# Editing a minibinder against a sigma-70 region 4 domain

The binder covers a mostly helical surface of an RNA polymerase sigma-70 region 4 domain-containing protein from Enterococcaceae. This surface combines aliphatic and aromatic side chains with polar and charged ones.

Target sequence: MLKDNGRYSLSEIEFCLKNKSVLQQRAEATGNMSATVETVIDAENCLSKANLTANQSVVLQLRWLYNFTLKECGNILGVSVEAVRQSENSAKIKIQKVLDVWNEELLING

Starting binder, 75 residues: DVVDEAKREVEKILKKNGVENKAEATLILATVIMDKFSHLSQEEKKELFREVLKSVKEFLKELGDDDDDDDDDDD

Predicted structure:
Amino acid sequence: MLKDNGRYSLSEIEFCLKNKSVLQQRAEATGNMSATVETVIDAENCLSKANLTANQSVVLQLRWLYNFTLKECGNILGVSVEAVRQSENSAKIKIQKVLDVWNEELLING
Amino acid sequence: DVVDEAKREVEKILKKNGVENKAEATLILATVIMDKFSHLSQEEKKELFREVLKSVKEFLKELGDDDDDDDDDDD
């Protein structure tokens, strides 16, 4: 069970978003809905607070939620593989800043 | 039928917001499929995305008469 103001890693955010449908289906099947749903909701809230540009947002949608390859994403958007990779990396930096703020708030209040 | 429904929804949103930018149109398309067709499998969502993307590109051509990125990549 993960805390709402907890210590999510960037890797956990990425995993939750890449596997959202599977995680929700498993929670429904096992009857353990609250912990898994909270984790996915926290990941989505993290994205909404990251202030991603439109390019960053579309890259993460295609890469993480649809699991398109870098090449497929570049073909879709009309940009190079390197441009897709850089946009994804920039989005990860913004997500990490949100996680850092959440972690600092826990320390101050705790 | 699912493809036609998705095309209509995306075109409605694009017209409403006056979207002519390919990246913004693609983001709207991606979001619509994830929000309204979330029950589809990953592969079904990818195929729906590709089919609707074709229509979005044609829709944008009709609005702006821009056509500069389709045929050169096939070779």
């Amino acid at each position: 069970m993960l805390k709402d103001n907890g210590r999510y890693s960037l890797s956990e955010i990425e995993f939750c978003l890449k596997n959202k449908s599977v995680l929700q289906q498993r929670a429904e099947a096992t009857g353990n809905m609250s912990a898994t749903v909270e984790t996915v909701i926290d990941a989505e809230n993290c994205l909404s607070k990251a202030n991603l540009t439109a390019n960053q947002s579309v890259v993460l949608q295609l890469r993480w939620l649809y699991n398109f390859t870098l090449k497929e994403c570049g073909n879709i958007l009309g940009v190079s593989v390197e441009a897709v990779r850089q946009s994804e990396n920039s989005a990860k930096i913004k997500i990490q800043k949100v996680l850092d703020v959440w972690n600092e708030e826990l320390l101050i209040n705790g | 039928d699912v493809v036609d429904e998705a095309k209509r929804e995306v075109e409605k949103i694009l017209k409403k917001n006056g979207v002519e930018n390919k990246a913004e149109a693609t983001l709207i398309l991606a979001t619509v499929i994830m929000d309204k067709f979330s029950h589809l499998s990953q592969e079904e969502k990818k195929e729906l995305f590709r089919e609707v993307l074709k229509s979005v590109k044609e829709f944008l051509k009709e609005l702006g008469d821009d056509d500069d990125d389709d045929d050169d990549d096939d070779d």

Every structure here, and every gain, loss or tie, is a computational estimate rather than a measurement.

At the start, binder helix 2 lies against target V58, Q61, Y66 and L77, while helix 3 meets target L62, Y66, F68, E72 and I76. Edits are always to the binder, and each mutant is made from and compared with the template, the best design so far.

## L27->M/I33->F/K46->H

Is this mutant an upgrade over the template for binding? No, it is a large predicted downgrade, with no reliable placement on the target.

In the template, L27 and I33 of helix 2 touch target V58 and Y66, respectively. K46 of helix 3 lies against target F68 and forms a salt bridge with E72. Histidine is shorter and mostly uncharged, so it may lose that bridge.

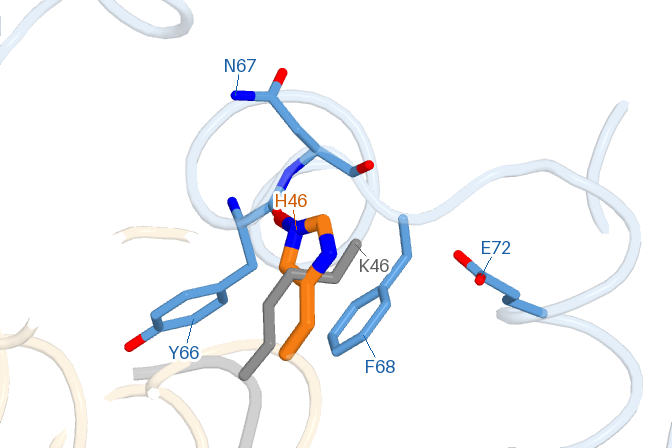
K46->H near target Y66, N67, F68 and E72, with the old side chain gray, the new one orange and target residues blue. The close-ups each come from a single predicted structure, whose polar contacts are dashed; the text follows the consensus of the predictions, so the two can differ.

## L29->M/Q42->R/K46->M

Does this mutant improve on the template? No, it is a long step backward in the prediction, and its position is uncertain.

Binder L29 only grazes target Y66, while Q42 hydrogen-bonds to that tyrosine's backbone. Methionine at 46 keeps lysine's reach without its charge, and the arginine added at 42 apparently cannot compensate.

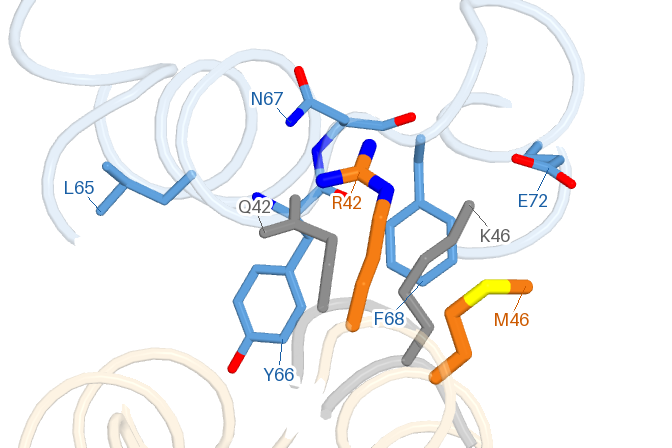
K46->M and Q42->R laid onto the template's pose, near target Y66, N67, F68 and E72.

## L27->I/A30->D/R50->A

If the template acquires these edits, which way does binding move? Downward, the prediction says.

The binder shifts. I27 keeps only a faint contact with target Q61, and D30 hydrogen-bonds to target Y66. A50 touches target F68 and I76 but gives up arginine's bridge to E72. Binder T26 also leaves target V58 and L77, so lost hydrophobic contact may outweigh the gains.

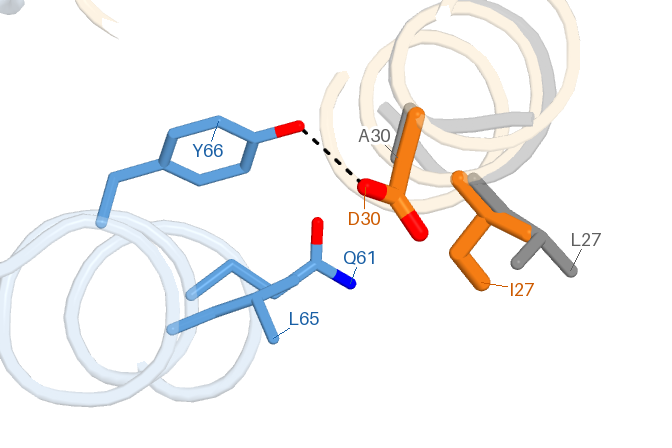
A30->D and L27->I near target Q61, L65 and Y66, with the old binder laid onto the new pose.

## L27->A/I33->V/K46->A

Is this set an upgrade? No, predicted binding falls sharply, and no dependable pose emerges.

All three side chains shrink, at sites facing target V58, Y66 and F68. Alanine at 46 also cannot bridge to target E72. That is a plausible cause, though the edits cannot be judged separately.

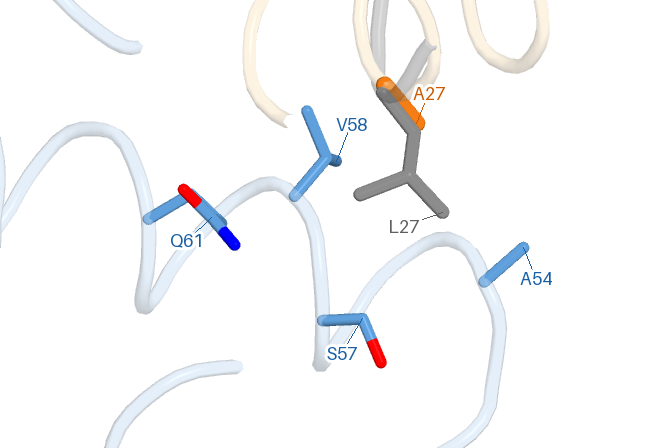
L27->A laid onto the template's pose, near target A54, S57, V58 and Q61.

## Q42->T/K46->E/F49->L

Is this mutant an improvement? No, it is predicted to be far worse and cannot be placed with confidence.

In the template's pose, E46 would bring a negative charge toward target E72. Leucine would replace the F49 ring, which sits among target L62, Y66, F68 and I76. Threonine at 42 may be too short to reach the target backbone.

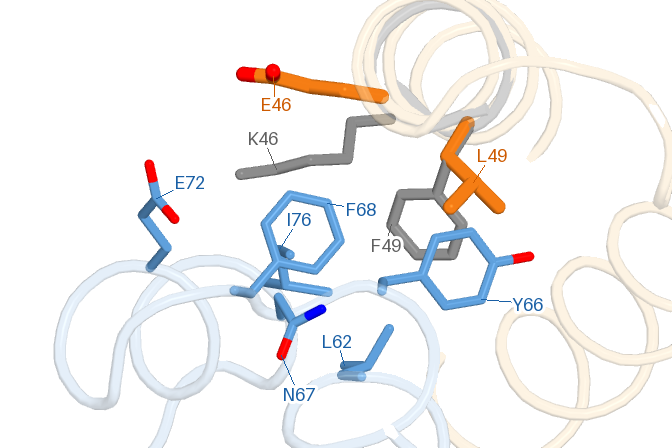
K46->E and F49->L laid onto the template's pose, near target L62, Y66, F68, E72 and I76.

## M34->Q/Q42->E/R50->K

Where would these edits take binding? Probably nowhere, as the prediction stays flat.

Q34 preserves methionine's contacts with target L65 and Y66. E42 hydrogen-bonds to target N67 in place of the Y66 backbone. K50 rests against target F68 without bridging to E72, suggesting that this particular bridge is dispensable. The template stays.

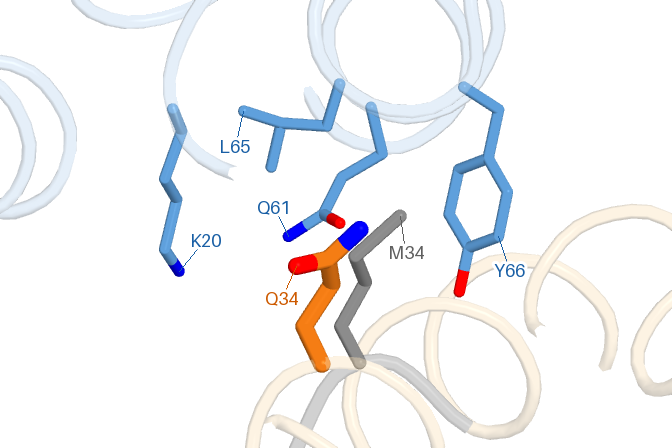
M34->Q near target K20, Q61, L65 and Y66.

## A23->V/T26->I/K46->R

Is this combination an upgrade? Yes, it is a predicted upgrade, and it becomes the template.

On helix 2, V23 settles against target A54, N55 and V58, where alanine made little contact. I26 adds target I76 to threonine's contacts with V58 and L77. R46 keeps the bridge to target E72 and hydrogen-bonds to the Y66 and N67 backbone, while binder Q42 loses its bond there. Fuller hydrophobic packing and arginine's multiple hydrogen-bond donors may both help.

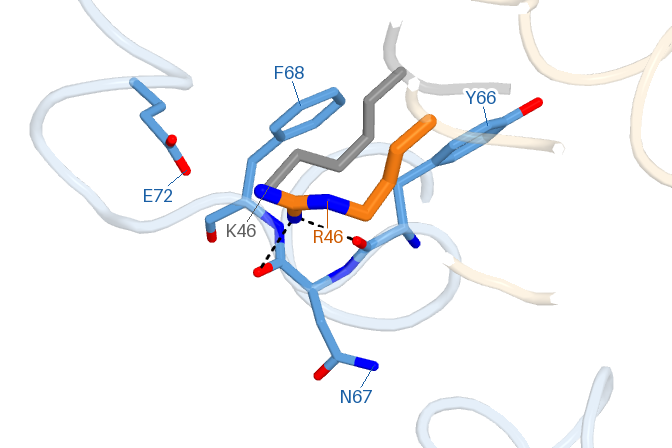
K46->R near target Y66, N67, F68 and E72.

## K22->A/I33->W/F49->W

Does this mutant improve binding? No, the prediction is much poorer and yields no trustworthy pose.

K22, on helix 2, only brushes target L77 and G78. Positions 33 and 49 both border target Y66, so two bulky tryptophans may crowd it.

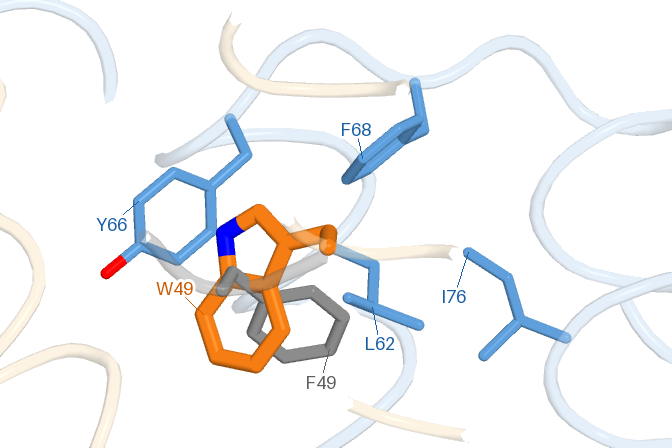
F49->W near target L62, Y66, F68 and I76.

## K22->L/L27->E/F49->Q

Which direction does binding take with these edits? Steeply downward in the prediction, with the placement unresolved.

Leucine removes the charge at 22. E27 would put an acid beside target V58, and Q49 an amide in the hydrophobic site around target L62 and F68. Burying polar groups without partners is costly, which may explain the drop.

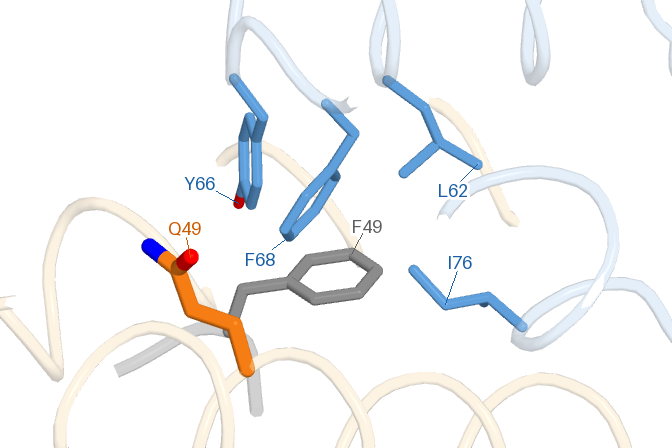
F49->Q near target L62, Y66, F68 and I76.

## L27->G/I33->V/Q42->L

Is this mutant an upgrade? Yes, predicted binding improves, and all three edits carry forward.

G27 gives up most of leucine's contact with target S57 and V58, while V33 still touches target Y66. L42 lies against target Y66 as well as N67. Binder M34 gains contact with target K20 and a backbone hydrogen bond to Y66. Smaller side chains may let helix 2 sit more snugly. I33->V also appeared in a much poorer mutant, so its company evidently matters.

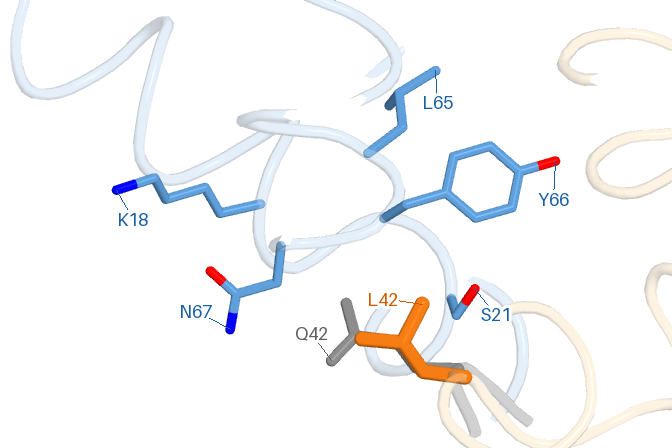
Q42->L near target K18, S21, L65, Y66 and N67.

## E11->I/M34->R/D75->N

Is this mutant an improvement? No, it is a predicted step backward.

Positions 11, on helix 1, and 75, in the tail, make no lasting target contact. R34 hydrogen-bonds to target Q61 but loses methionine's packing against K20 and Y66. The bridge from binder D35 to target K20 also disappears, as does the bond from binder K45 to target S21. Arginine's charge may sit poorly near K20.

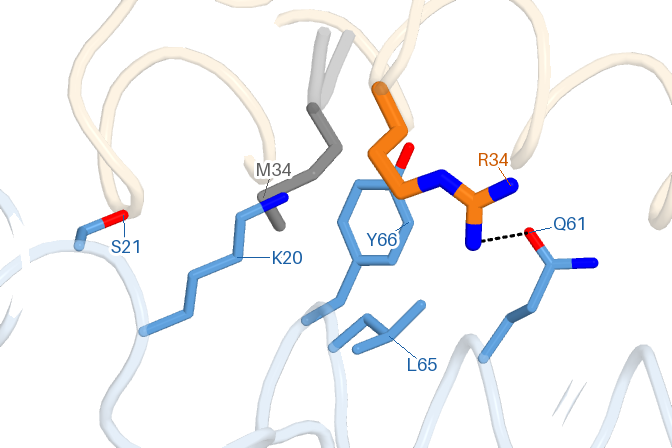
M34->R near target K20, S21, Q61, L65 and Y66.

## G27->Q/K45->L/R50->S

Given these edits, where does binding go? Downward, according to the model.

Q27 gains a hydrogen bond to target S57 and contact with V58. On helix 3, however, L45 cannot keep lysine's bond to target S21, and S50 leaves target E72. Binder M34 and D35 both lose target K20, suggesting that this polar edge loosens.

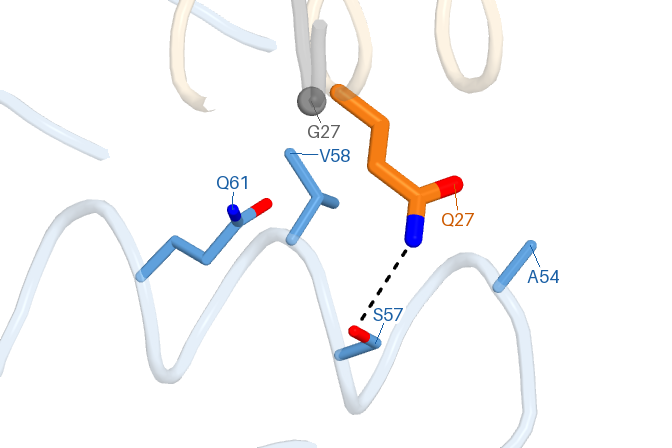
G27->Q near target A54, S57, V58 and Q61.

## A30->L/L42->G/R46->G

Is this set an upgrade? No, it is a large predicted downgrade.

L30 adds contacts with target V58 and L62 but loses the backbone hydrogen bond to Y66. The glycines abandon the contacts of L42 and R46 with target Y66, N67, F68 and E72. They may also destabilize helix 3.

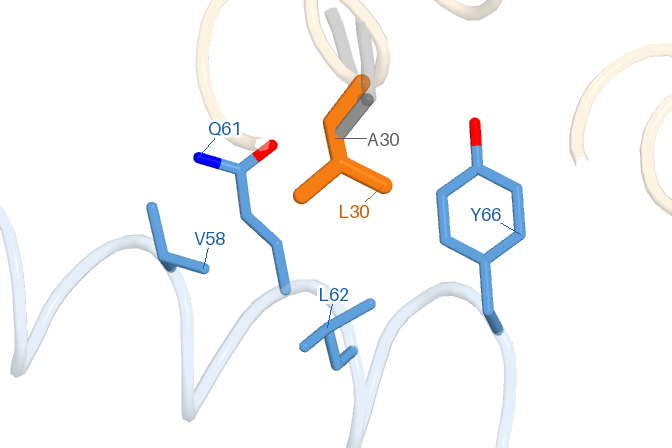
A30->L near target V58, Q61, L62 and Y66.

## K22->H/K45->G/R46->K

Does this mutant improve on the template? No, predicted binding declines.

H22 still touches target L77 but loses lysine's hydrogen bond to its backbone. G45 drops the bond to target S21. K46 lies against target Y66 and F68 without arginine's backbone bonds or bridge to E72, so keeping the charge does not guarantee keeping the interactions.

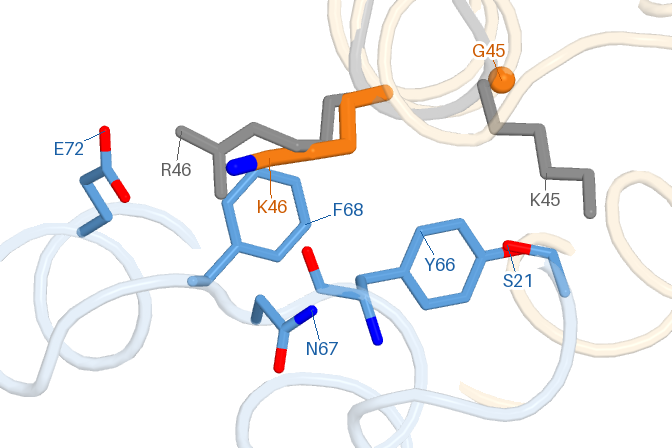
R46->K and K45->G near target S21, Y66, N67, F68 and E72.

## V23->Y/K45->N/R46->T

How would binding respond to these edits? It is predicted to fall a long way.

Y23 reaches more of the target than valine, including L77. But N45 loses the bond to target S21, and T46 retains only its contact with target F68. These shorter side chains probably cannot reach their polar partners.

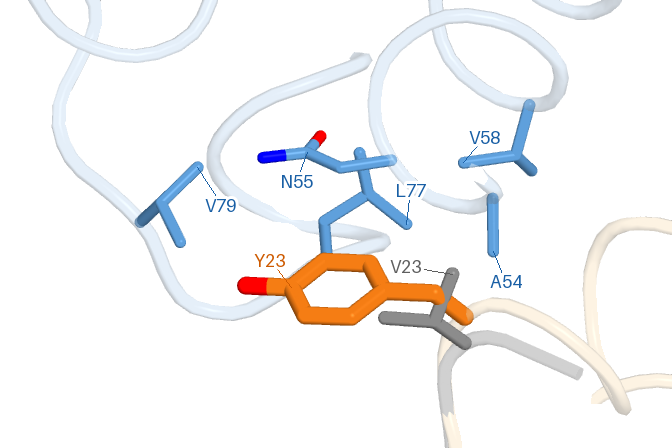
V23->Y near target A54, N55, V58, L77 and V79.

## K22->I/A30->P/R50->Y

Is this mutant an upgrade? No, the model makes it far worse.

I22 leaves target L77, and Y50 trades the bridge to target E72 for contact with F68 and I76. P30 keeps alanine's contacts, yet binder V23 loses target A54 and V58, and binder F49 loses target Y66. Proline may distort helix 2.

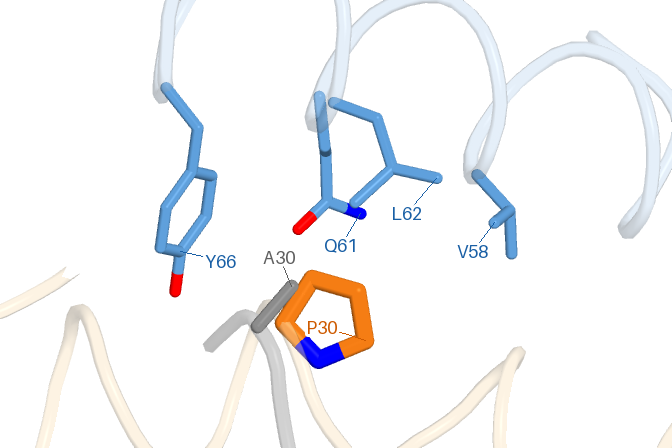
A30->P near target V58, Q61, L62 and Y66.

## K22->R/R50->L/K57->L

Is this mutant an improvement? No, it is predicted to be on par, and the template stays.

R22 hydrogen-bonds to the backbone of target I76 instead of L77. L50 exchanges the bridge to target E72 for hydrophobic contact with F68 and I76, perhaps an even trade. L57, on helix 3, loses only faint contacts with target N75 and I76.

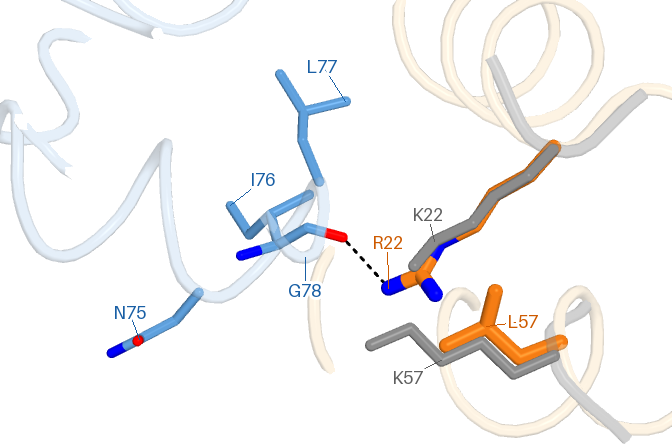
K22->R and K57->L near target N75, I76, L77 and G78.

## D1->S/S41->G/D75->N

If the template acquires these edits, which way does binding move? Upward in the prediction, so they are kept.

Neither terminal residue contacts the target steadily. G41, in the loop before helix 3, skims target S21 and Q25, where serine skimmed Q25. Binder D35 gains a hydrogen bond to target Q24. Glycine may ease the turn, but the contacts explain little of the gain.

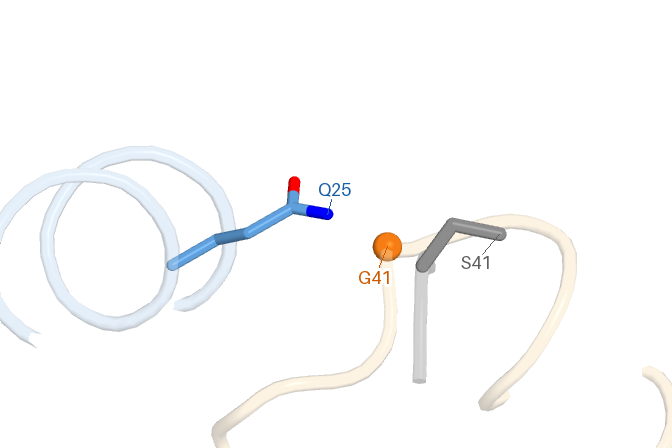
S41->G near target Q25.

## The resulting design

The best design carries D1->S/A23->V/T26->I/L27->G/I33->V/S41->G/Q42->L/K46->R/D75->N. It is predicted to bind far better than the start, with a confidently modelled interface.

Final binder: SVVDEAKREVEKILKKNGVENKVEAIGILATVVMDKFSHLGLEEKRELFREVLKSVKEFLKELGDDDDDDDDDDN

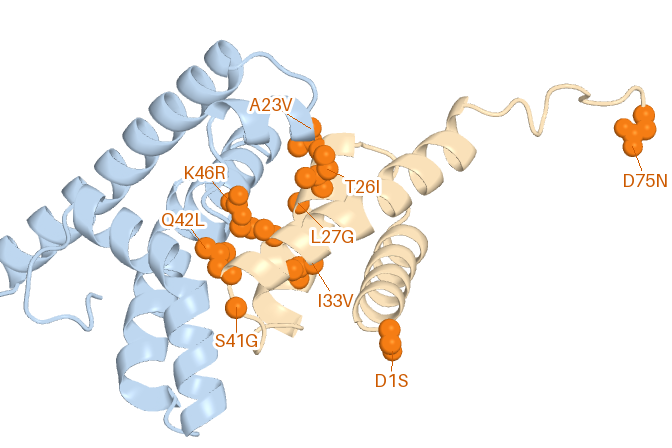
The whole final complex, with the target pale blue, the binder pale orange and side chains that differ from the start as orange spheres.

## What this target wants

Because the edits came in groups, these preferences are inferences. The predictions favor a hydrophobic core around target Y66, with phenylalanine at binder 49, methionine at 34, valine at 33 and leucine at 42. Binder V23 and I26 extend it to target V58, I76 and L77, and binder L53 also covers I76. Small residues suit the middle of helix 2, with glycine at 27 and alanine at 30.

Around that core, the predictions favor arginine at binder 46, reaching target E72 and the Y66 and N67 backbone. They also favor binder K45 facing target S21 and binder D35 facing target K20 and Q24. Positions 22 and 50 appear more flexible.

The models argue against uncharged or acidic residues at 46, replacing F49 or K45, arginine at 34, aromatic bulk at 33, and larger side chains or proline at 30.